# Shaping a helical minibinder against ribosome-binding factor A

The surface covered by our binder runs along a helix of the target, through a charged loop, and onto a strand with exposed tryptophan and methionine side chains. The target is ribosome-binding factor A from Polyangiaceae, and the binder has 83 residues and meets it mainly with two helices.

Target sequence: MGKDRSRSRAGARSGVDADSLFGGTAARKAQRKERQLCRQVQEAVSDALAALRDDVLQDVWVMDVEPAPDASRLAVIVRGGPSSPPDEVVARLERVAGYVRSEVAAAITRKRAPTLTFQVLPPEVAP

Starting binder: MAIRFEDLEGLSPEEREREILKERLAENKLRLKNYKNRVRVWYREARESGGAEREEALEYYRKALKGFQEALKRIERLKKALQ

Here is the predicted structure of the unmutated complex.
Amino acid sequence: MGKDRSRSRAGARSGVDADSLFGGTAARKAQRKERQLCRQVQEAVSDALAALRDDVLQDVWVMDVEPAPDASRLAVIVRGGPSSPPDEVVARLERVAGYVRSEVAAAITRKRAPTLTFQVLPPEVAP
Amino acid sequence: MAIRFEDLEGLSPEEREREILKERLAENKLRLKNYKNRVRVWYREARESGGAEREEALEYYRKALKGFQEALKRIERLKKALQ
């Protein structure tokens, strides 16, 4: 009983063995690069908001940045201050969206910056 | 970083509370970092401007400093609750 061959497995496996040996590594690397991009965008958006002369936006912070659905389009998830209705935060962000996108594009230094959408969470229930 | 509803499924009430506290701790650490940066931004702006622009920058600086101090207090409380 030789190996339960191997050849039918090897024929198919030979055709894909380099890919299957490194497929998990390549997928992990791509996931790390995507997470790194999201962290970079989160920092860039946070820095852009920090410099704005806007009372409402000075209480807005970036909670997370997620692919939506992939690295070419990212959701920027934010929360405003306890006194700021989400609708007001949306309106203020929309007025500065072009500025924010421009600052992100400059900070990322890629030939194509991702498209950004903004999602405003309800205020944290705080004391 | 946001906790998902299905991540809480099957947890005891005590375990759910602990996961929520961890989420709040992570959020307040982000707030602390952001307020620290804003303190630095508006301190610089105040130093480099004058008149009404300087006074507005000092207002943002004081607001950022207050937010930094409050985030720090929340972090201390949350760390105690998680001990």

At each step, a script mutates the binder, and the variant is compared with the parent sequence, the best design so far. All structures and outcomes here are predictions from a model, with no experiment behind them.

## Step 1: V41A and E56I

Binder Val41, in the first helix, grazes target Ala50. Binder Glu56, in the second, forms a salt bridge with target Arg53. What happens if they become alanine and isoleucine?

Prediction: The pair is expected to reduce affinity sharply, so the parent stays. Ala41 makes no lasting contact. Ile56 still lies against Arg53 but cannot hydrogen-bond to it, and leaving that charge with one fewer polar partner may contribute.

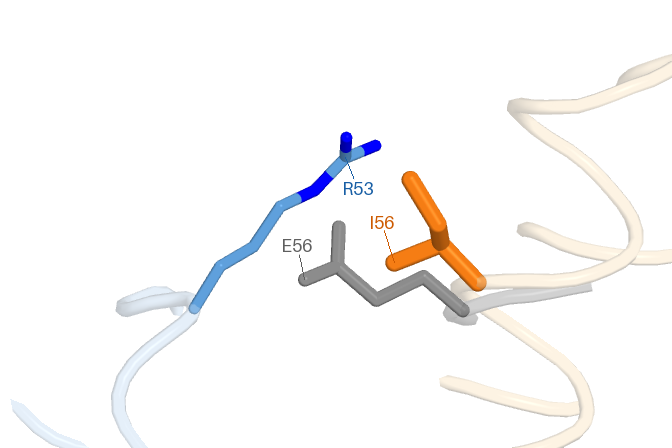
E56I beside Arg53, with the old side chain gray, the new one orange and the target's residue blue. In every panel, a dashed line is a polar contact in that particular model; a bond that most other predictions lack is treated as absent in the text.

## Step 2: Y35H, E45R, E53L and E56Y

Binder Tyr35 touches target Trp61 and hydrogen-bonds to Asp59, while binder Glu45, Glu53 and Glu56 all engage target Arg53. Can these four be replaced together?

Prediction: This is expected to be very harmful, and is dropped. The model cannot place the variant reliably. Removing three acids around Arg53 and adding a positive charge plausibly spoils the electrostatic match.

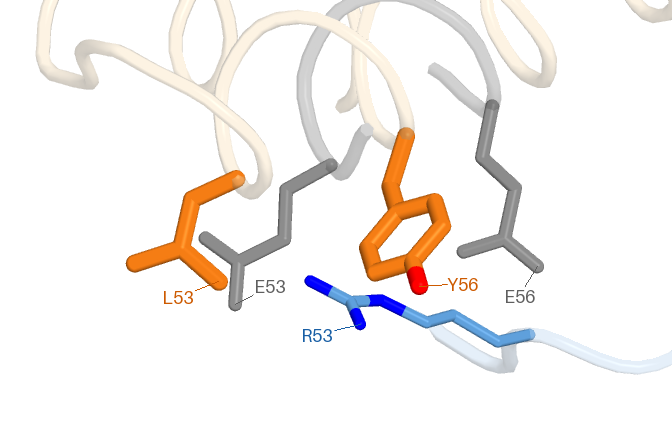
E56Y and E53L near target Arg53.

## Step 3: W42D and Y60N

Binder Trp42 covers target Ala51, Leu52, Arg53 and Gln58, and hydrogen-bonds to the Ala50 backbone. Binder Tyr60 lies along the target's Arg53–Asp55 loop. Will small polar residues serve here?

Prediction: A large loss of affinity is expected, and we keep the parent. No dependable binding arrangement emerges, probably because short side chains cannot cover what two broad rings did.

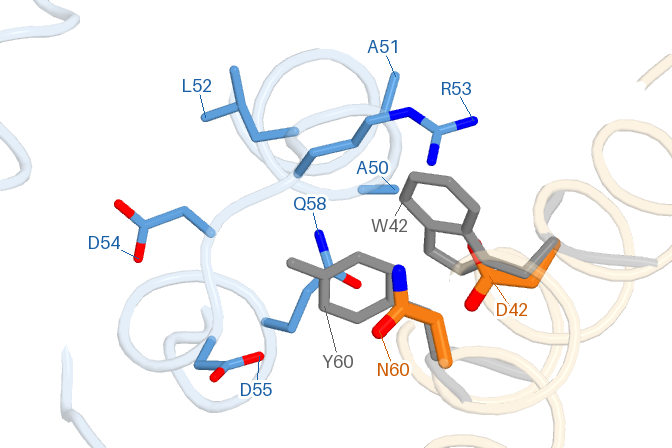
W42D and Y60N overlaid on the parent's pose, with target Ala50 through Asp55 and Gln58.

## Step 4: R24F, E27Y, R38F and K63L

Binder Arg24 brushes target Glu124, and binder Glu27 pairs with target Arg79. Binder Arg38 hydrogen-bonds to the target backbone at Gln58 and Val60, as binder Lys63 does at Asp55. What does trading four charges for greasier side chains do?

Prediction: The set is predicted to be very harmful and is discarded. Its position on the target is uncertain. Phenylalanine and leucine cannot donate those hydrogen bonds, one likely cost among several.

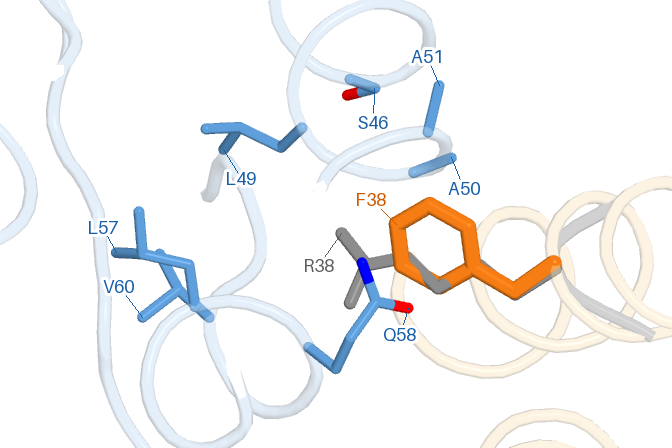
R38F overlaid on the parent's pose, near target Ala50, Gln58 and Val60.

## Step 5: R38M and E56D

Binder Arg38 also rests on target Ala50, and Glu56 bridges to target Arg53. Does it suffice to keep a long chain at 38 and an acid at 56?

Prediction: Affinity is expected to fall steeply, so the parent remains. Again there is no trustworthy pose. Methionine lacks arginine's donors for backbone carbonyls, though the shorter reach of aspartate could also matter.

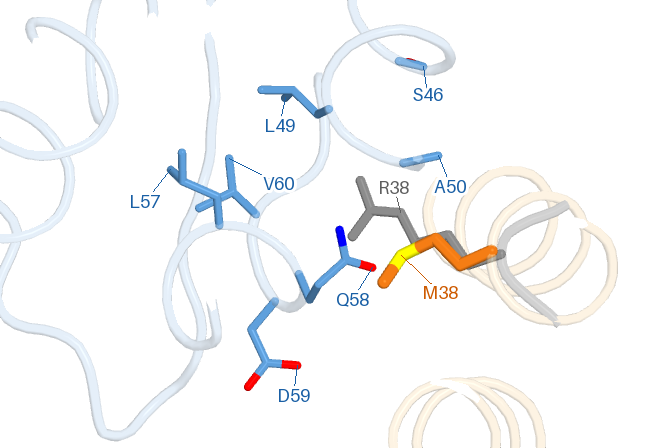
R38M overlaid on the parent's pose, near target Ala50, Gln58 and Val60.

## Step 6: N28Q and N34Q

In the binder's first helix, Asn28 has no lasting contact and Asn34 leans on target Trp61. What does one extra methylene in each do?

Prediction: The pair is expected to enhance affinity and becomes the parent sequence. Gln34 keeps Trp61, adds target Ser46 and hydrogen-bonds to the Val62 backbone, while Gln28 skims target Glu124. The longer reach seems to outweigh a few losses, including binder Tyr35's bond to Asp59.

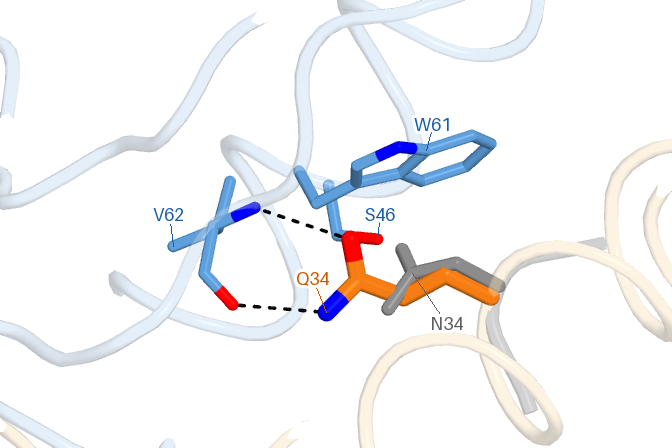
N34Q with target Ser46, Trp61 and Val62.

## Step 7: A2V and R31L

Binder Ala2 sits in the opening loop with no steady partner. Binder Arg31 lies on target Trp61 and forms a salt bridge with Glu124. How do two branched hydrocarbons fare?

Prediction: Together they are predicted to be helpful, and both carry forward. Val2 finds no partner, and Leu31 keeps Trp61 without the salt bridge. Leucine suits an aromatic face, but the contacts do not really explain the gain.

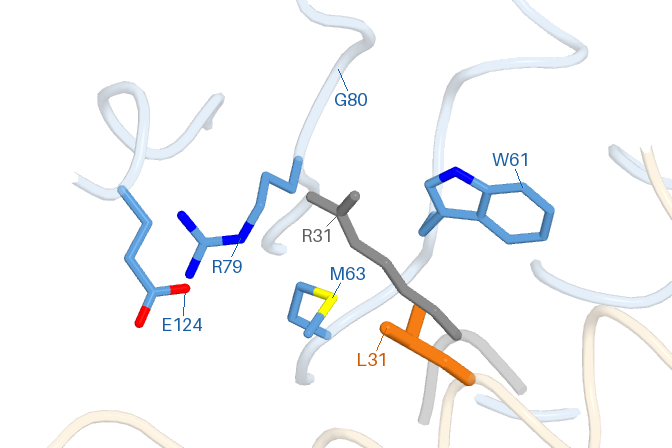
R31L with target Trp61, Met63, Arg79 and Glu124.

## Step 8: Y35L and Y60M

Binder Tyr35 rests on target Trp61. Binder Tyr60 touches target Arg53, Asp55 and Gln58, with hydrogen bonds to Asp54 and Asp55. Can nonaromatic side chains stand in?

Prediction: These mutations are expected to reduce affinity and are not kept. Leu35 still meets Trp61, but Met60 retains only Arg53. The polar loop probably prefers tyrosine's combination of ring and hydroxyl.

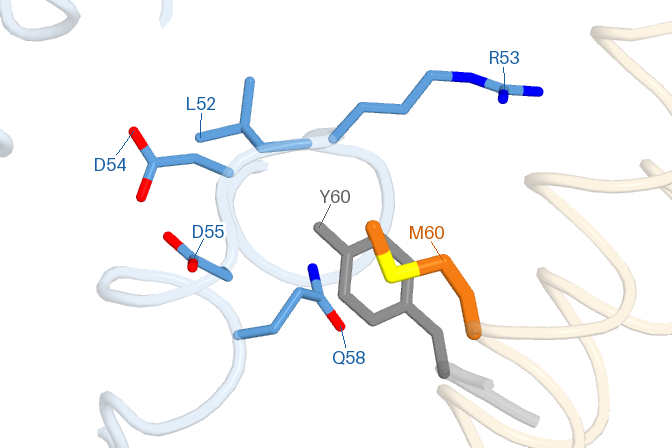
Y60M beside target Leu52 through Asp55 and Gln58.

## Step 9: E27F and L30M

Binder Glu27 and Leu30 both touch target Met63, and Glu27 sits near the like charge of target Glu124. What follows from putting phenylalanine and methionine here?

Prediction: The result is predicted to be very harmful, leaving the parent in place. Phe27 stays on Met63, while Met30 moves to target Gln42. A ring may fit poorly among the nearby charges, but these contacts hardly account for so large a loss.

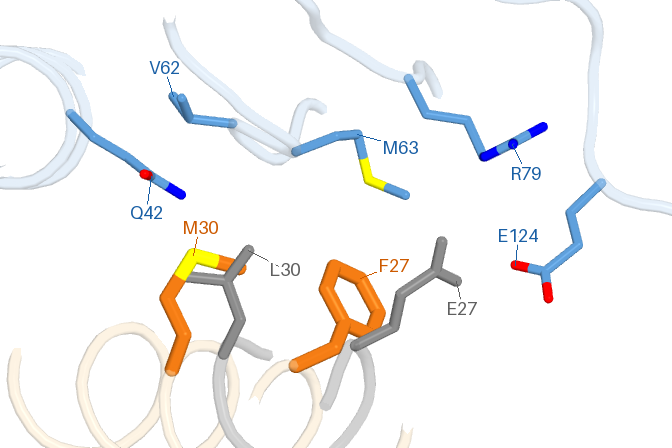
L30M and E27F with target Gln42, Met63, Arg79 and Glu124.

## Step 10: L30N and S49E

Binder Leu30 rests on target Met63, and Ser49, in the loop between the binder's helices, just reaches target Arg53. What if both become more polar?

Prediction: The pair is predicted to be harmless, with no gain to warrant keeping it. Asn30 trades Met63 for hydrogen bonds to target Gln42 and the Val62 backbone, perhaps an even exchange. Glu49 remains peripheral.

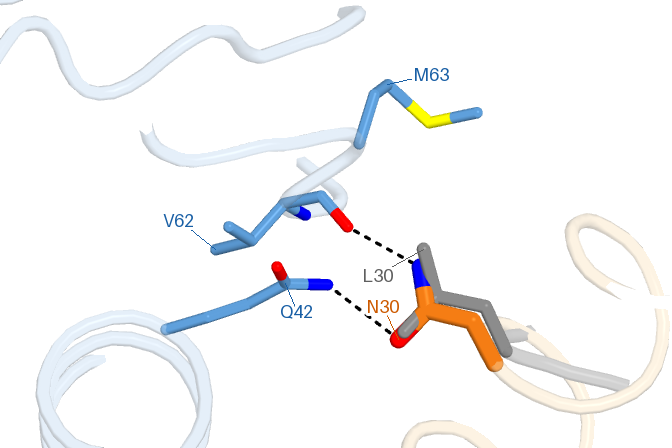
L30N with target Gln42, Val62 and Met63.

## Step 11: R4N, R24I, S49V and K63L

Binder Arg4 has no steady contact, Arg24 and Ser49 graze target Pro127 and Arg53 respectively, and Lys63 now pairs with target Asp59. How much rides on these four?

Prediction: A large drop in affinity is expected, and the variant is set aside. It has no reliable placement. Losing three positive charges against an acid-rich site may be responsible; K63L also appeared in step 4, but is never tested alone.

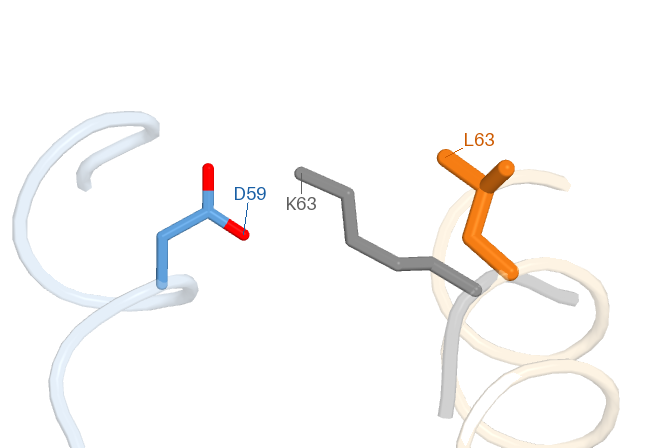
K63L overlaid on the parent's pose, beside target Asp59.

## Step 12: L31R, Y35F, E56S and E59H

Binder Leu31 and Tyr35 lie on target Trp61. Binder Glu56 bridges to target Arg53 but sits near Asp55, and binder Glu59 has no steady partner. What comes of restoring arginine, trimming a hydroxyl and removing two acids?

Prediction: The combination is predicted to be helpful and gives the new parent sequence. Arg31 lies on Trp61 without regaining its salt bridge, and Phe35 touches target Trp61 and Asp59. Ser56 hydrogen-bonds to Arg53, and His59 to Asp55. Less repulsion from the target's aspartates, with a polar partner retained for Arg53, is a plausible reason, though no single mutation can be credited.

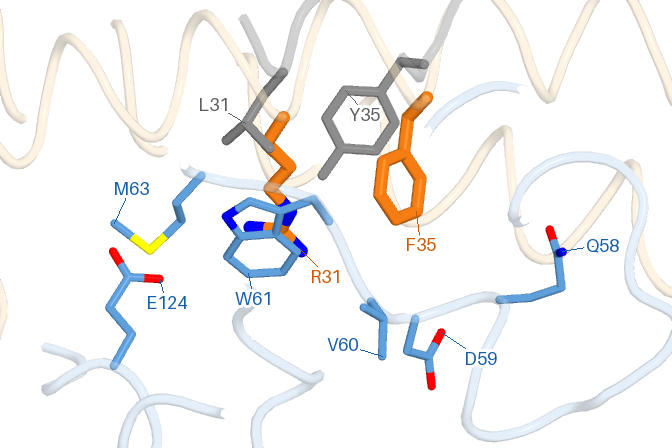
Y35F and L31R with target Asp59, Trp61, Met63 and Glu124.

## Step 13: E27R and E53Q

Binder Glu27 now touches target Trp61 and Met63 and pairs with Arg79, while binder Glu53 only brushes target Arg53. Does reversing one charge and neutralizing the other matter?

Prediction: Affinity is expected to stay about level, so the parent stands. Gln53 remains marginal, and Arg27 turns to a salt bridge with target Asp64 and a bond to the Met63 backbone. Either charge apparently finds a partner here.

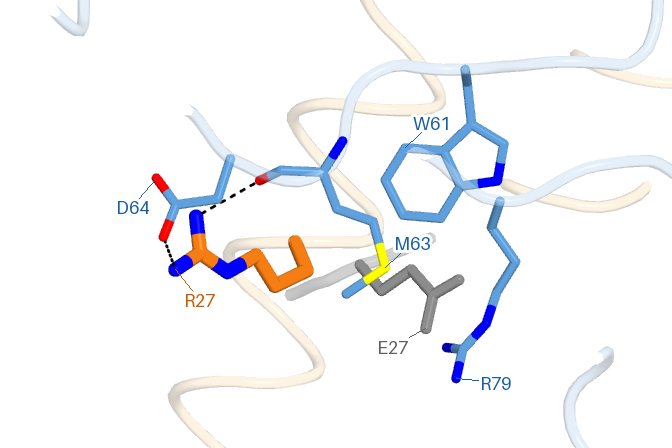
E27R with target Trp61, Met63, Asp64 and Arg79.

## Step 14: M1V and R24A

Binder Met1 currently has no lasting contact, and Arg24 hydrogen-bonds to the backbone of target Val125. What happens when both shrink?

Prediction: This is expected to be harmless but no improvement, and is not adopted. Val1 skims target Met63 and Asp64, and Ala24 loses contact. The bond to the target's tail seems to contribute little.

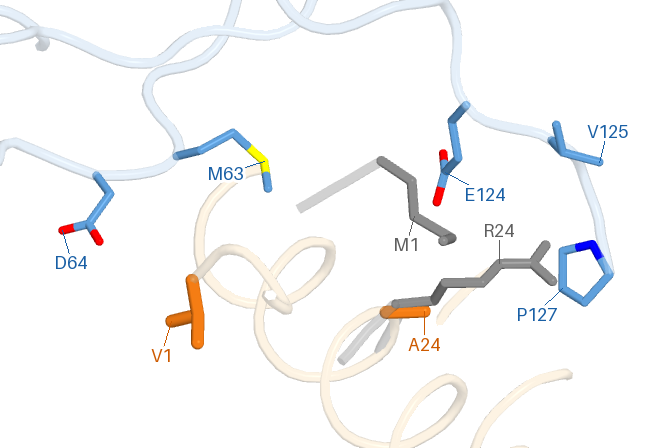
R24A and M1V with target Met63, Asp64, Val125 and Pro127.

## Step 15: R4Y and R77L

Binder Arg4 now forms a salt bridge with target Glu66, while Arg77, in the second helix, has no steady contact. What does removing both charges do?

Prediction: Little change in affinity is expected, and the parent is retained. Tyr4 hydrogen-bonds to Glu66 and touches target Lys3 and Arg5, perhaps compensating for the salt bridge. Leu77 stays clear of the target.

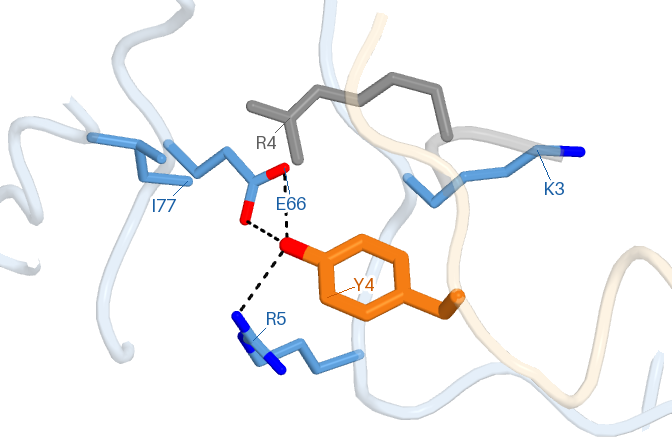
R4Y with target Lys3, Arg5 and Glu66, the old binder overlaid on the new pose.

## Step 16: K63R and L72K

Binder Lys63 bonds to the target's Asp55 backbone and pairs with Asp59, whereas Leu72 makes no lasting contact. How do arginine and lysine compare in their places?

Prediction: Both together are predicted to be harmless, without displacing the parent. Arg63 reproduces lysine's contacts and Lys72 makes none, suggesting that either long, positive side chain serves at 63.

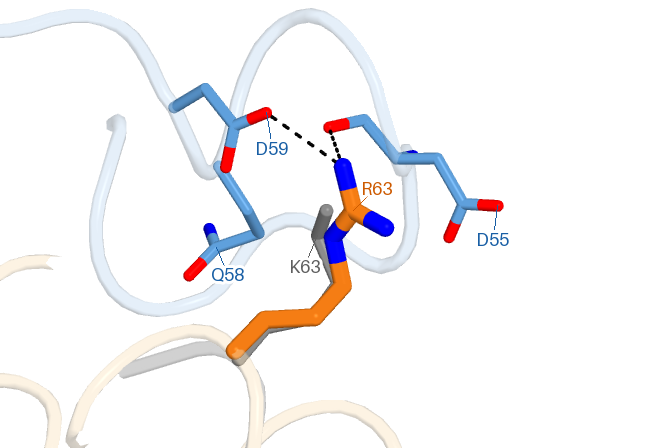
K63R with target Asp55, Gln58 and Asp59.

## Step 17: R24H and Q34K

Binder Arg24 bonds to the target's Val125 backbone. Binder Gln34 sits against target Ser46 and Trp61 and bonds to the Val62 backbone. Can histidine and lysine take over?

Prediction: The pair is expected to reduce affinity greatly and is rejected. His24 touches target Pro127, while Lys34 keeps only Ser46. Since alanine was tolerated at 24, losing the Gln34 contacts is the likelier cause.

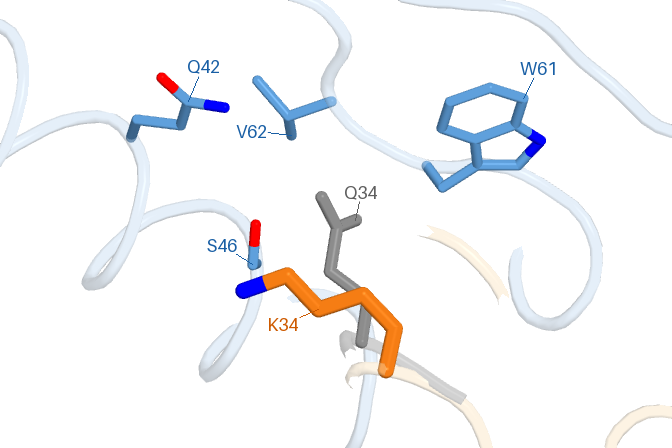
Q34K with target Gln42, Ser46, Trp61 and Val62.

## What this target wants from a binder

The best design overall comes from step 12. It carries A2V, N28Q, N34Q, Y35F, E56S and E59H, has a confidently modelled interface, and is predicted to be far better than the start.

Final binder: MVIRFEDLEGLSPEEREREILKERLAEQKLRLKQFKNRVRVWYREARESGGAERESALHYYRKALKGFQEALKRIERLKKALQ

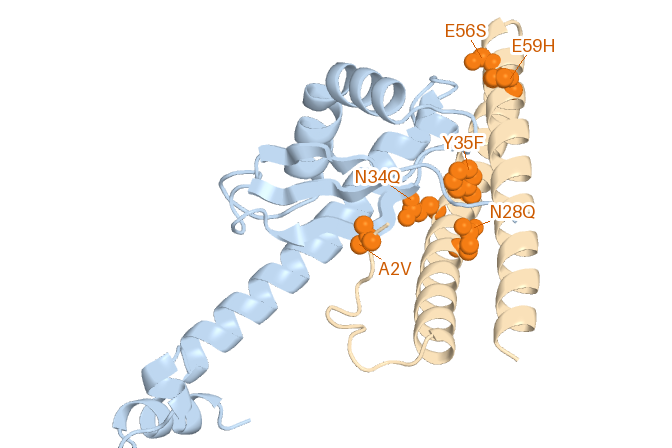
The final complex, target pale blue and binder pale orange, with side chains that differ from the start as orange spheres.

Along the binder's first helix, the predictions favor side chains that reach the target's backbone: glutamine at 34 for Val62, arginine at 38 for Gln58 and Val60, and tryptophan at 42 for Ala50 and the residues after it. They also favor covering target Trp61, with an aromatic ring at 35 and arginine or leucine at 31.

Along the second helix, they favor polar partners for the target's charged loop: serine at 56, histidine at 59, tyrosine at 60, and lysine or arginine at 63. Binder positions 1, 4, 24, 72 and 77 appear more forgiving, and 27 accepts either charge.

Because mutations always came in groups, these preferences are inferences. The predictions argue against shrinking the rings at 42 and 60, putting lysine at 34, stripping polar partners from target Arg53, or replacing the donors at 38 and 63 with hydrophobic side chains.